Student: The target is an RNA polymerase sigma-70 region 2 domain-containing protein from an Actinomycetes bacterium.

Target sequence: MPGDRLSATPHRCPGFVTDLVLRCADGEEEALGRLVDLFLPWVLGVVGEASSLMTDALAVEAFGRMWREAPGFDPKLGGAVAWVLEQARLTRVDTLRRGGLRSATAGD

Starting minibinder: MSEEERRRLERSERAFIRAARFLGAVIRGSVPSNYSPEEIKARLAEMRDEFEELIAEESNPFIREDLSDMYEMIIETYDRL

The predicted pose of the binder on its target:
């Protein structure tokens, strides 16, 4: 099957962000640094909605999440840019849950 | 890869990086204070047009996917202003 990709195993550099995520999955710390360079302002905006006081710490947590979850990234299921931003959104959700709050708008 | 293909790839990569940094600054509210809202929209429209051309000319589906993702973010940012 053309374009069939196995998770966590880079064998091509098919795109700019996709390459960085796949290299993170291979343990290349420089690739995470490049993701930080590209996405820090976006990630700060996303996680800052959960807590303005903890925004920097939440951004660090979001990039840590990207590092841990990169082996599970599958470019056939969605684009890498969207995946990066989704990790930030998930960090925001987890922060609200840890604060003892469920999403206040879900079913309210 | 031919020299022409390599130059086209480098052009797309530079455009991608420039757009990512500008969008990040706009979303975070850190664009320099001398930018009017109209100037921000004009720059986003220029980037939109540039990415439309890059996407149309790109035959590598993996590169096209990254360009398309950025293109969608440019449009979304424009619409929020």
């Amino acid at each position: 099957m053309p374009g069939d990709r196995l998770s966590a195993t880079p064998h091509r550099c098919p795109g700019f962000v996709t390459d960085l995520v796949l290299r993170c999955a291979d343990g290349e710390e420089e690739a995470l640094g490049r993701l930080v360079d590209l996405f820090l302002p976006w990630v700060l905006g996303v996680v800052g909605e959960a807590s303005s006081l903890m925004t920097d710490a939440l951004a660090v947590e979001a990039f840590g999440r990207m590092w841990r979850e990169a082996p599970g990234f599958d470019p056939k299921l969605g684009g890498a840019v969207a995946w990066v931003l989704e990790q930030a959104r998930l960090t925001r959700v987890d922060t609200l849950r840890r604060g003892g709050l469920r999403s206040a708008t879900a079913g309210d | 890869m031919s020299e022409e293909e390599r130059r086209r790839l480098e052009r797309s990569e530079r455009a991608f990086i420039r757009a990512a940094r500008f969008l990040g600054a706009v979303i975070r509210g850190s664009v320099p204070s001398n930018y009017s809202p109209e100037e921000i929209k004009a720059r986003l429209a220029e980037m939109r047009d540039e990415f439309e051309e890059l996407i149309a000319e790109e035959s590598n589906p993996f590169i096209r996917e990254d360009l398309s993702d950025m293109y969608e973010m440019i449009i979304e940012t424009y619409d929020r202003l």

Tutor: All structures here are predicted, and every effect on binding is judged from those models rather than measured.

Student: What happens when the binder gets Ala20Met + Phe62Ser + Asp66Ser?

Tutor: Ala20 grazes target Leu38 and Trp42, and Phe62 has no steady contact. Asp66 rests on target Phe16 and Val17, hydrogen-bonding to Thr18 and the Val17 backbone. The combination is predicted to be damaging, and no reliable complex emerges. Losing the aspartate's hydrogen bonds is one plausible cause.

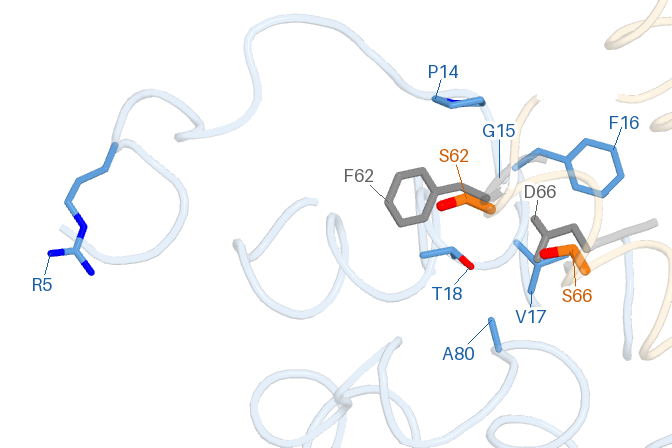
Asp66Ser and Phe62Ser near target Pro14 to Thr18, with old side chains gray, new ones orange and target residues blue. Only one of the repeated predictions is pictured each time, with dashes for its possible hydrogen bonds; only those that persist from model to model count as bonds in the text.

Student: And Asp66Glu + Leu67Ile, where Leu67 lies against target Phe16?

Tutor: This pair is predicted to be advantageous and becomes the incumbent. Glu66 hydrogen-bonds to the target backbone at Phe16, Val17 and Thr18, and to the Thr18 side chain. Its extra length probably helps the carboxylate reach the exposed backbone NH groups at this helix's start. Ile67 only brushes target Phe16. Binder Asn60 gains a hydrogen bond to the target's Cys13 backbone, while binder Asp69 leaves target Val81.

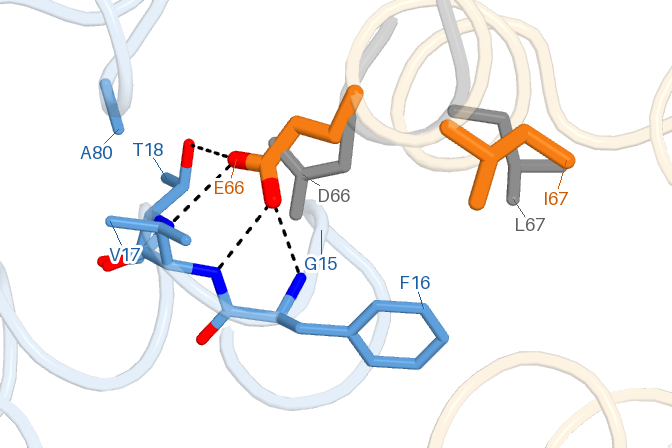
Asp66Glu and Leu67Ile beside target Gly15, Phe16, Val17 and Thr18.

Student: How about Phe62Tyr + Asp69Tyr, both in the binder's third helix?

Tutor: In the incumbent, Phe62 touches target Pro14 and Asp69 has no steady partner. The change is predicted to be strongly advantageous, so both tyrosines carry forward. Tyr62 contacts target Pro14 and Pro75, and Tyr69 covers target Val81, Ala82 and Leu85. A ring likely suits that nonpolar patch better than a short acid, though the mutations share the credit.

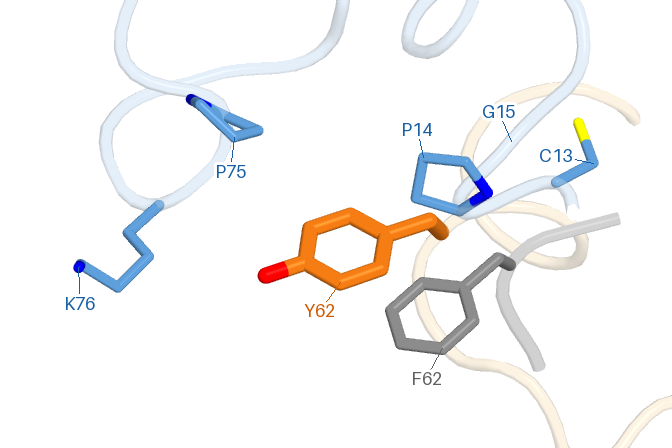
Phe62Tyr with target Pro14, Gly15, Pro75 and Lys76.

Student: What does Ile27Tyr + Met73Tyr do?

Tutor: Both original residues lean on target Trp42. The design is predicted to be severely damaging. Tyr73 keeps that contact, but Tyr27 moves to target Gly45, and the backbone of binder Ala20 loses a hydrogen bond to Trp42. The bulky rings may disturb the fit around the tryptophan.

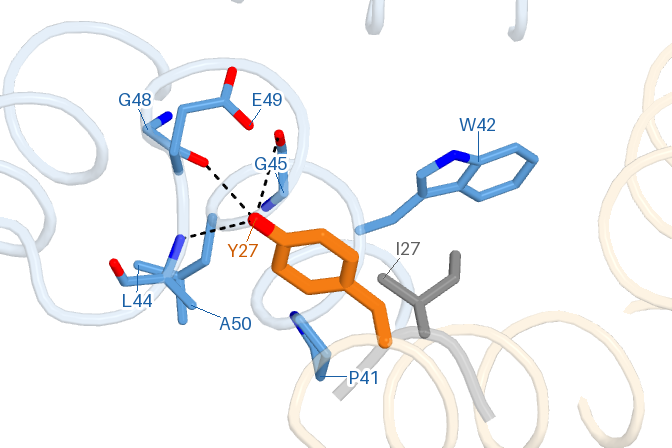
Ile27Tyr near target Pro41, Trp42, Leu44 and Gly45.

Student: And Gly24Val + Glu66Ile?

Tutor: Gly24 skims target Pro41 and Trp42, while Glu66 bonds to target Phe16 through Thr18. The prediction is heavily damaging, with no trustworthy binding arrangement. Isoleucine's side chain cannot hydrogen-bond, and valine may need room that glycine does not.

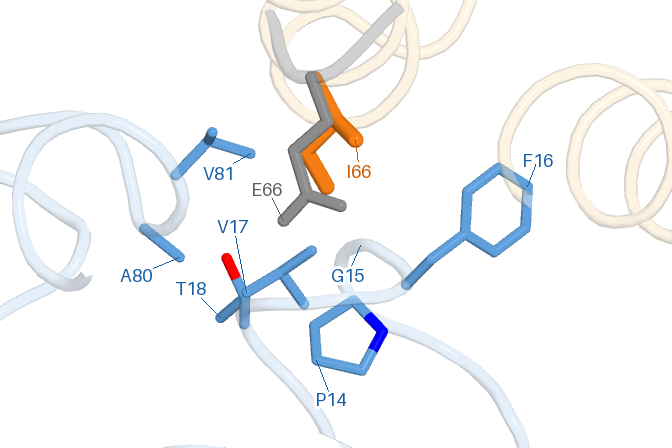
Glu66Ile laid onto the earlier design's pose, beside target Gly15 to Thr18.

Student: What about Ile27Val + Tyr69Thr?

Tutor: Ile27 sits on target Trp42, and Tyr69 spans target Val81, Ala82 and Leu85. Shrinking both is predicted to be very damaging. Val27 still reaches Trp42, but Thr69 keeps only Val81. Binder Met70 also loses target Trp42, and binder Tyr62 loses target Pro75. Less buried nonpolar surface is the likely cost.

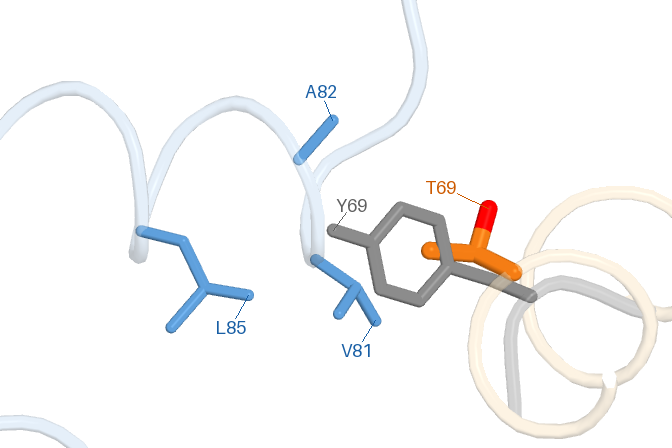
Tyr69Thr facing target Val81, Ala82 and Leu85.

Student: How does Arg28Met + Ile63Lys fare?

Tutor: Arg28 lies along target Pro41 and Leu44, and Ile63 against target Phe16. These mutations are predicted to be highly damaging. Met28 preserves the arginine's contacts, whereas Lys63 leaves Phe16 for target Cys13 and Pro14. Binder Tyr62 loses both its target prolines. That casts suspicion on the lysine, a charged residue replacing a hydrophobic contact.

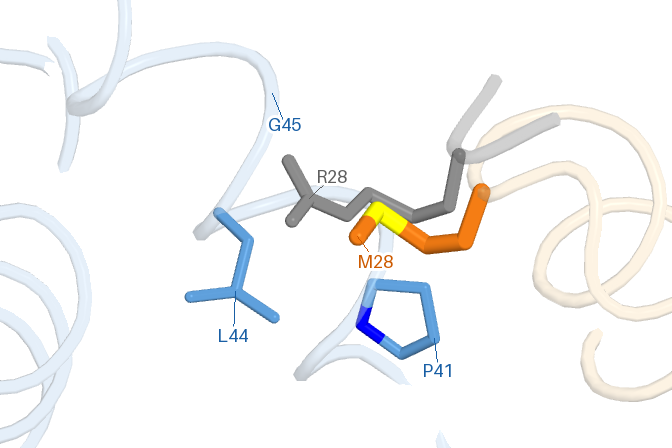
Arg28Met alongside target Pro41, Leu44 and Gly45.

Student: And Glu13Asp + Ala20Gln, in the first helix?

Tutor: Glu13 touches target Phe16, and Ala20's backbone hydrogen-bonds to target Trp42. The pair is predicted to be severely damaging, and the binder finds no convincing placement. Glutamine may be too long and polar for the hydrophobic site facing position 20, and aspartate offers less carbon to pack with.

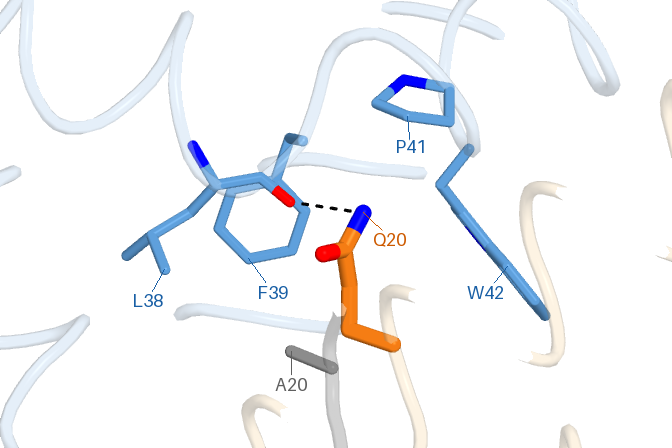
Ala20Gln near target Leu38, Phe39, Pro41 and Trp42.

Student: What comes of Phe16Leu + Arg28Tyr + Met73Leu?

Tutor: The binder's own Phe16 nestles against target Phe16, Val17 and Val81. Arg28 meets target Pro41 and Leu44, and Met73 meets target Trp42. Together the mutations are predicted to be strongly damaging. The binder shifts, leaving Leu16 with only glancing contact to target Phe16 and Leu38, and binder Leu9 and Ser12 lose target Phe16. Tyr28 adds target Gly45, and Leu73 retains Trp42. Leucine probably underfills the space the ring occupied.

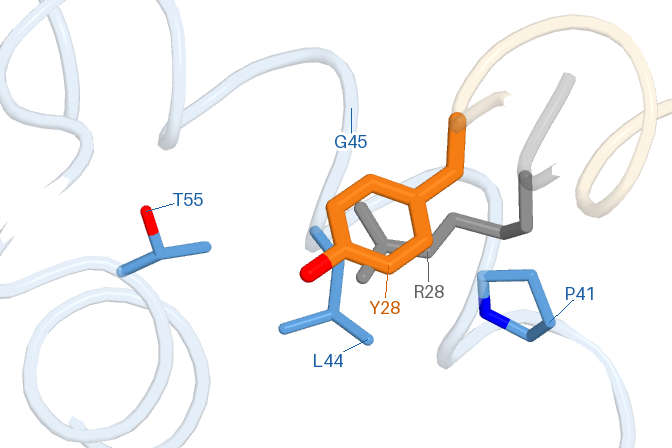
Arg28Tyr beside target Pro41, Leu44 and Gly45.

Student: What about Ser12Leu + Ile27Tyr + Tyr62Lys?

Tutor: On the target, Ser12 touches Phe16, Ile27 touches Trp42, and Tyr62 touches Pro14 and Pro75. The prediction is very damaging. Leu12 and Tyr27 keep those partners, with Tyr27 adding target Gly45, but Lys62 trades the prolines for target Gly15. A new salt bridge from binder Glu13 to target Arg34 does not compensate. As with the earlier Tyr27 design, binder Ala20's hydrogen bond disappears, so that ring may share the blame with the lysine.

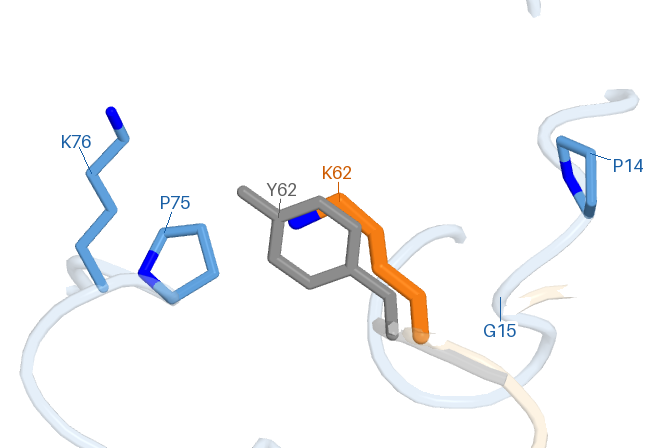
Tyr62Lys with target Pro14, Gly15, Pro75 and Lys76.

Student: And Leu9Phe + Ala20Val + Arg21His?

Tutor: Leu9 contacts target Phe16, Ala20 has its backbone bond to target Trp42, and Arg21 forms a salt bridge with target Asp37. This set is predicted to be advantageous, and all three join the incumbent. Phe9 reaches target Cys13 as well as Phe16, and Val20 fits against target Leu38, Phe39 and Trp42. His21 gives up the salt bridge, hydrogen-bonds to the Asp37 backbone and rests on Leu38. Binder Tyr62 loses target Pro75. Fuller hydrophobic packing plausibly explains the gain, although no mutation is tested alone.

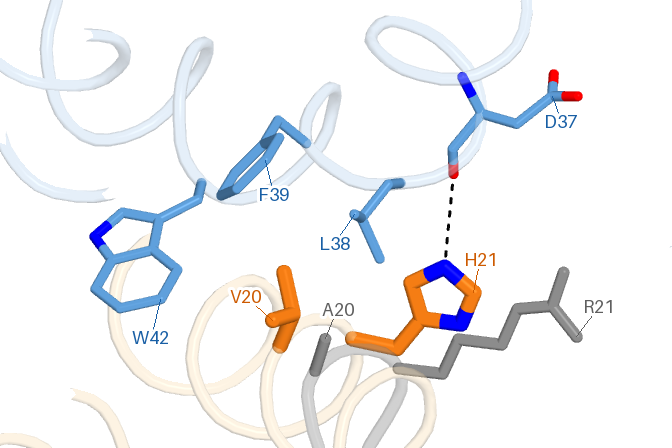
Ala20Val and Arg21His against target Asp37, Leu38, Phe39 and Trp42.

Student: How does Gly24Asp + Tyr69Arg compare?

Tutor: Gly24 lies just within reach of target Pro41 and Trp42, and Tyr69 now covers target Val81 and Ala82. Against the new incumbent, this is predicted to be heavily damaging, with no dependable complex. Both mutations put charge beside nonpolar surface, where shedding water is likely costly.

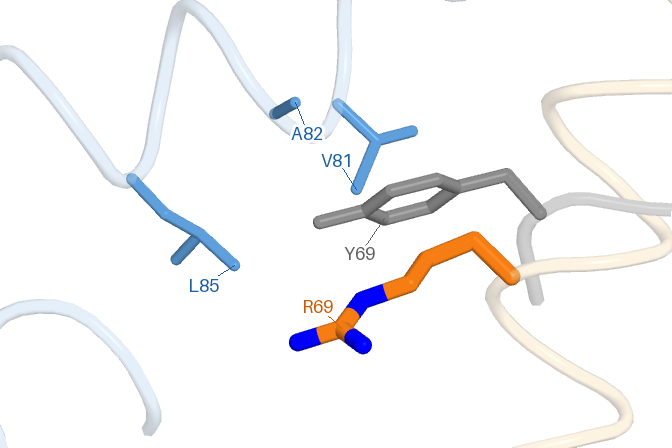
Tyr69Arg near target Val81, Ala82 and Leu85.

Student: What happens with Met1Tyr + Glu66Tyr?

Tutor: Met1, at the binder's tip, touches target Pro10, and Glu66 holds the target's Gly15 to Thr18 stretch. A severely damaging effect is predicted, and the docking becomes uncertain. Tyrosine's hydroxyl can hydrogen-bond, but it probably cannot replace a carboxylate that engages several donors at once.

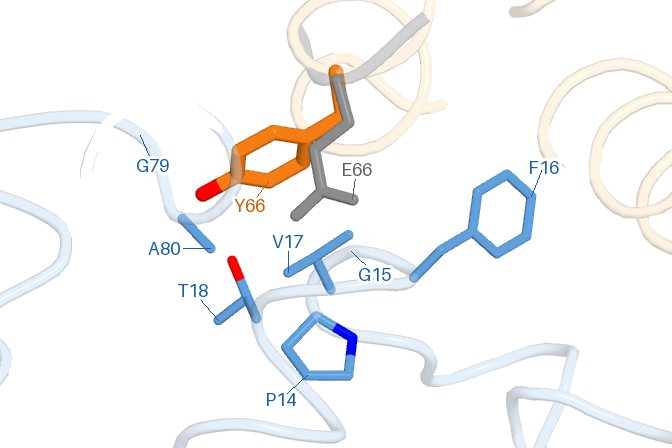
Glu66Tyr laid onto the earlier design's pose, near target Gly15 to Thr18.

Student: And Glu10Lys + Glu65Ala + Met73Asn?

Tutor: Glu10 has no lasting target contact, Glu65 just brushes target Gly79, and Met73 rests on target Trp42. The trio is predicted to be highly damaging, leaving no credible bound structure. Polar asparagine may be a poor partner for the tryptophan, though the altered charge could also matter.

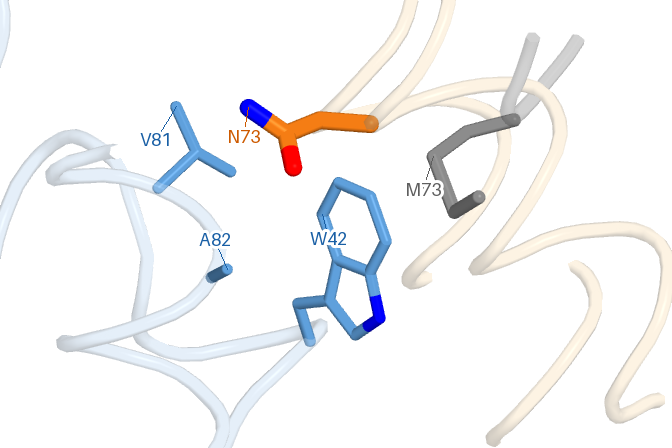
Met73Asn laid onto the earlier design's pose, with target Trp42, Val81 and Ala82.

Student: What about Val20Ile + Ile63Met?

Tutor: Val20 contacts target Leu38, Phe39 and Trp42, while Ile63 contacts target Cys13 and Phe16. Conservative as they look, these swaps are predicted to be strongly damaging. Ile20 keeps the same neighbors, but Met63 moves to target Gly15 and the binder shifts. Despite some new contacts along the third helix, binder Ile17 loses target Leu38 and binder His21 loses its hydrogen bond. Shape seems to matter here as well as hydrophobicity.

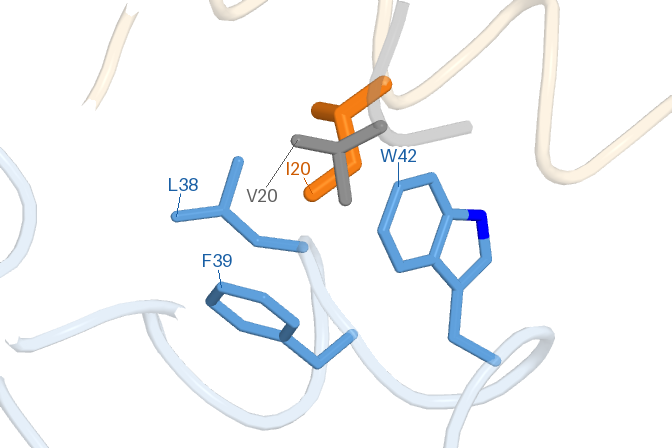
Val20Ile facing target Leu38, Phe39 and Trp42.

Student: How does Glu66Tyr + Met70Arg turn out?

Tutor: Glu66 supplies the hydrogen bonds to target Phe16 through Thr18, and Met70 borders target Trp42. The outcome is predicted to be very damaging, and the complex cannot be modelled reliably. Every design without an acid at 66 has this problem, which suggests an anchoring role, although each carries other mutations too.

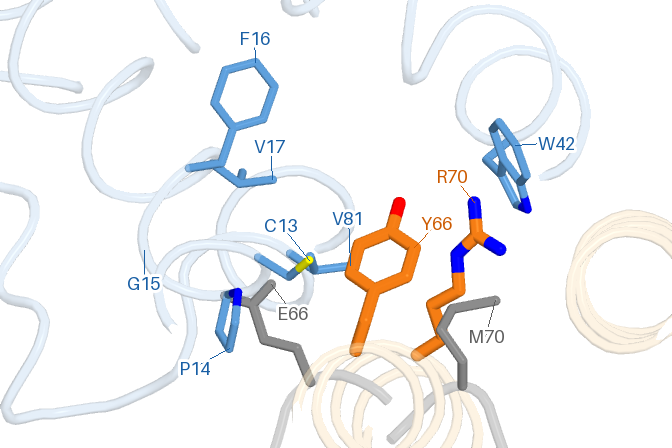
Glu66Tyr and Met70Arg with target Gly15, Phe16, Val17 and Trp42.

Student: And Val20Tyr + Met73Ile?

Tutor: Val20 sits among target Leu38, Phe39 and Trp42, with Met73 also on Trp42. This design is predicted to be severely damaging. Ile73 retains its contact, but Tyr20 loses Leu38, as does binder His21. Binder Phe16 also parts from target Val81, and binder Tyr69 from target Ala82. Tyrosine may be too large, prying its neighbors away.

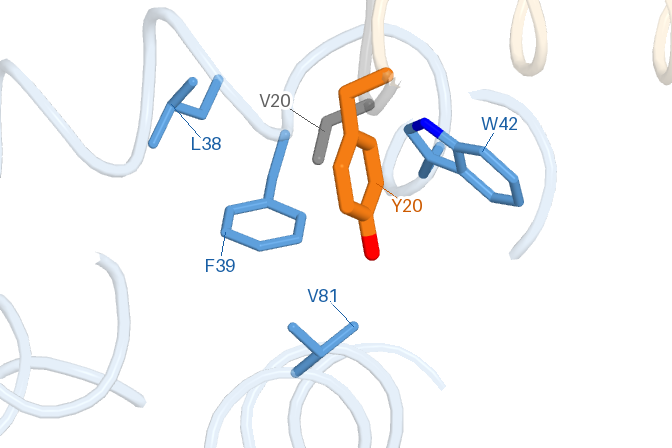
Val20Tyr among target Leu38, Phe39, Trp42 and Val81.

Student: What does Phe16Lys + Tyr62Ile do?

Tutor: Binder Phe16 presses on target Phe16, Val17 and Val81, and Tyr62 on target Pro14. Replacing both rings is predicted to be heavily damaging. Lys16 finds no stable partner, Ile62 only grazes target Pro75, and the binder moves, taking its Phe9 and Ser12 off target Phe16. As with leucine at 16, losing the aromatic ring seems to unseat the first helix.

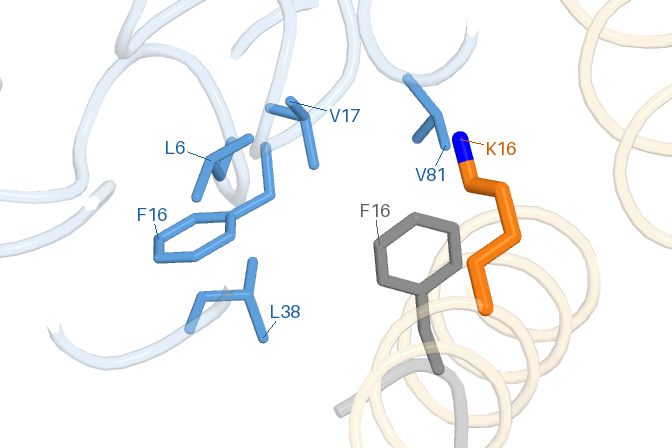
Phe16Lys near target Phe16, Val17, Leu38 and Val81.

Student: And Phe9His + Ala25Leu?

Tutor: Phe9 lies on target Cys13 and Phe16, and Ala25 scarcely reaches target Pro41. The pair is predicted to be damaging. His9 keeps Phe16 but loses Cys13, while Leu25 still makes only marginal contact. A smaller, more polar ring probably covers this spot less well.

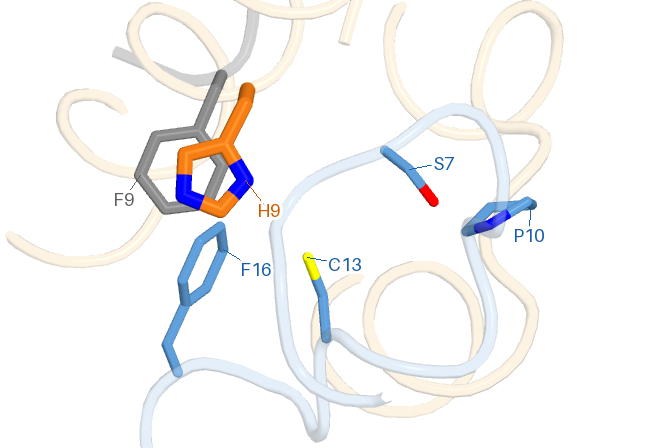
Phe9His with target Pro10, Cys13 and Phe16.

Student: Which design comes out best overall?

Tutor: The incumbent carrying Leu9Phe + Ala20Val + Arg21His + Phe62Tyr + Asp66Glu + Leu67Ile + Asp69Tyr. It is predicted to be strongly advantageous relative to the start, and its interface is modelled with confidence.

Final sequence: MSEEERRRFERSERAFIRAVHFLGAVIRGSVPSNYSPEEIKARLAEMRDEFEELIAEESNPYIREEISYMYEMIIETYDRL

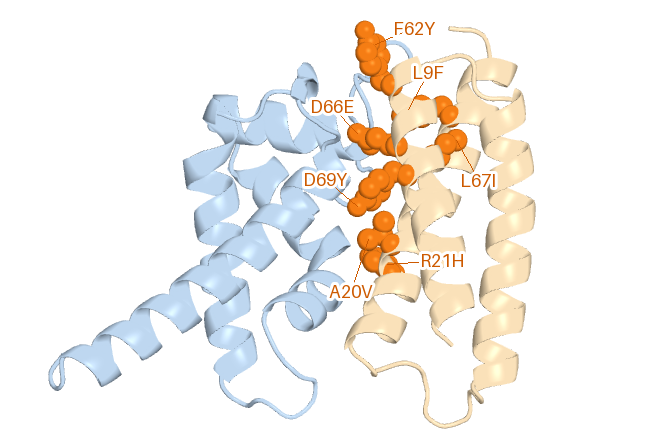
The final complex, with the target pale blue, the binder pale orange and side chains that differ from the start as orange spheres.

Student: So what does this target want from a binder?

Tutor: Since the mutations come in groups, preferences at single positions are inferences. The predictions favor a largely hydrophobic face with an acidic anchor, Glu66, bonded to the target's Phe16 to Thr18 backbone. They favor binder Phe9, Phe16 and Ile63 around target Phe16, and a compact Val20 against target Leu38, Phe39 and Trp42, with His21 alongside. Binder Leu23, Ile27, Met70 and Met73 supply aliphatic packing around target Trp42. Tyrosines suit binder position 62, over target Pro14, and position 69, over target Val81 and Ala82.

The predictions disfavor removing the acid at 66, giving up the rings at 16, 62 or 69, going beyond valine's size at 20, replacing Gly24, and putting tyrosine at 27. They also argue against adding charge where the binder meets the target's nonpolar patches.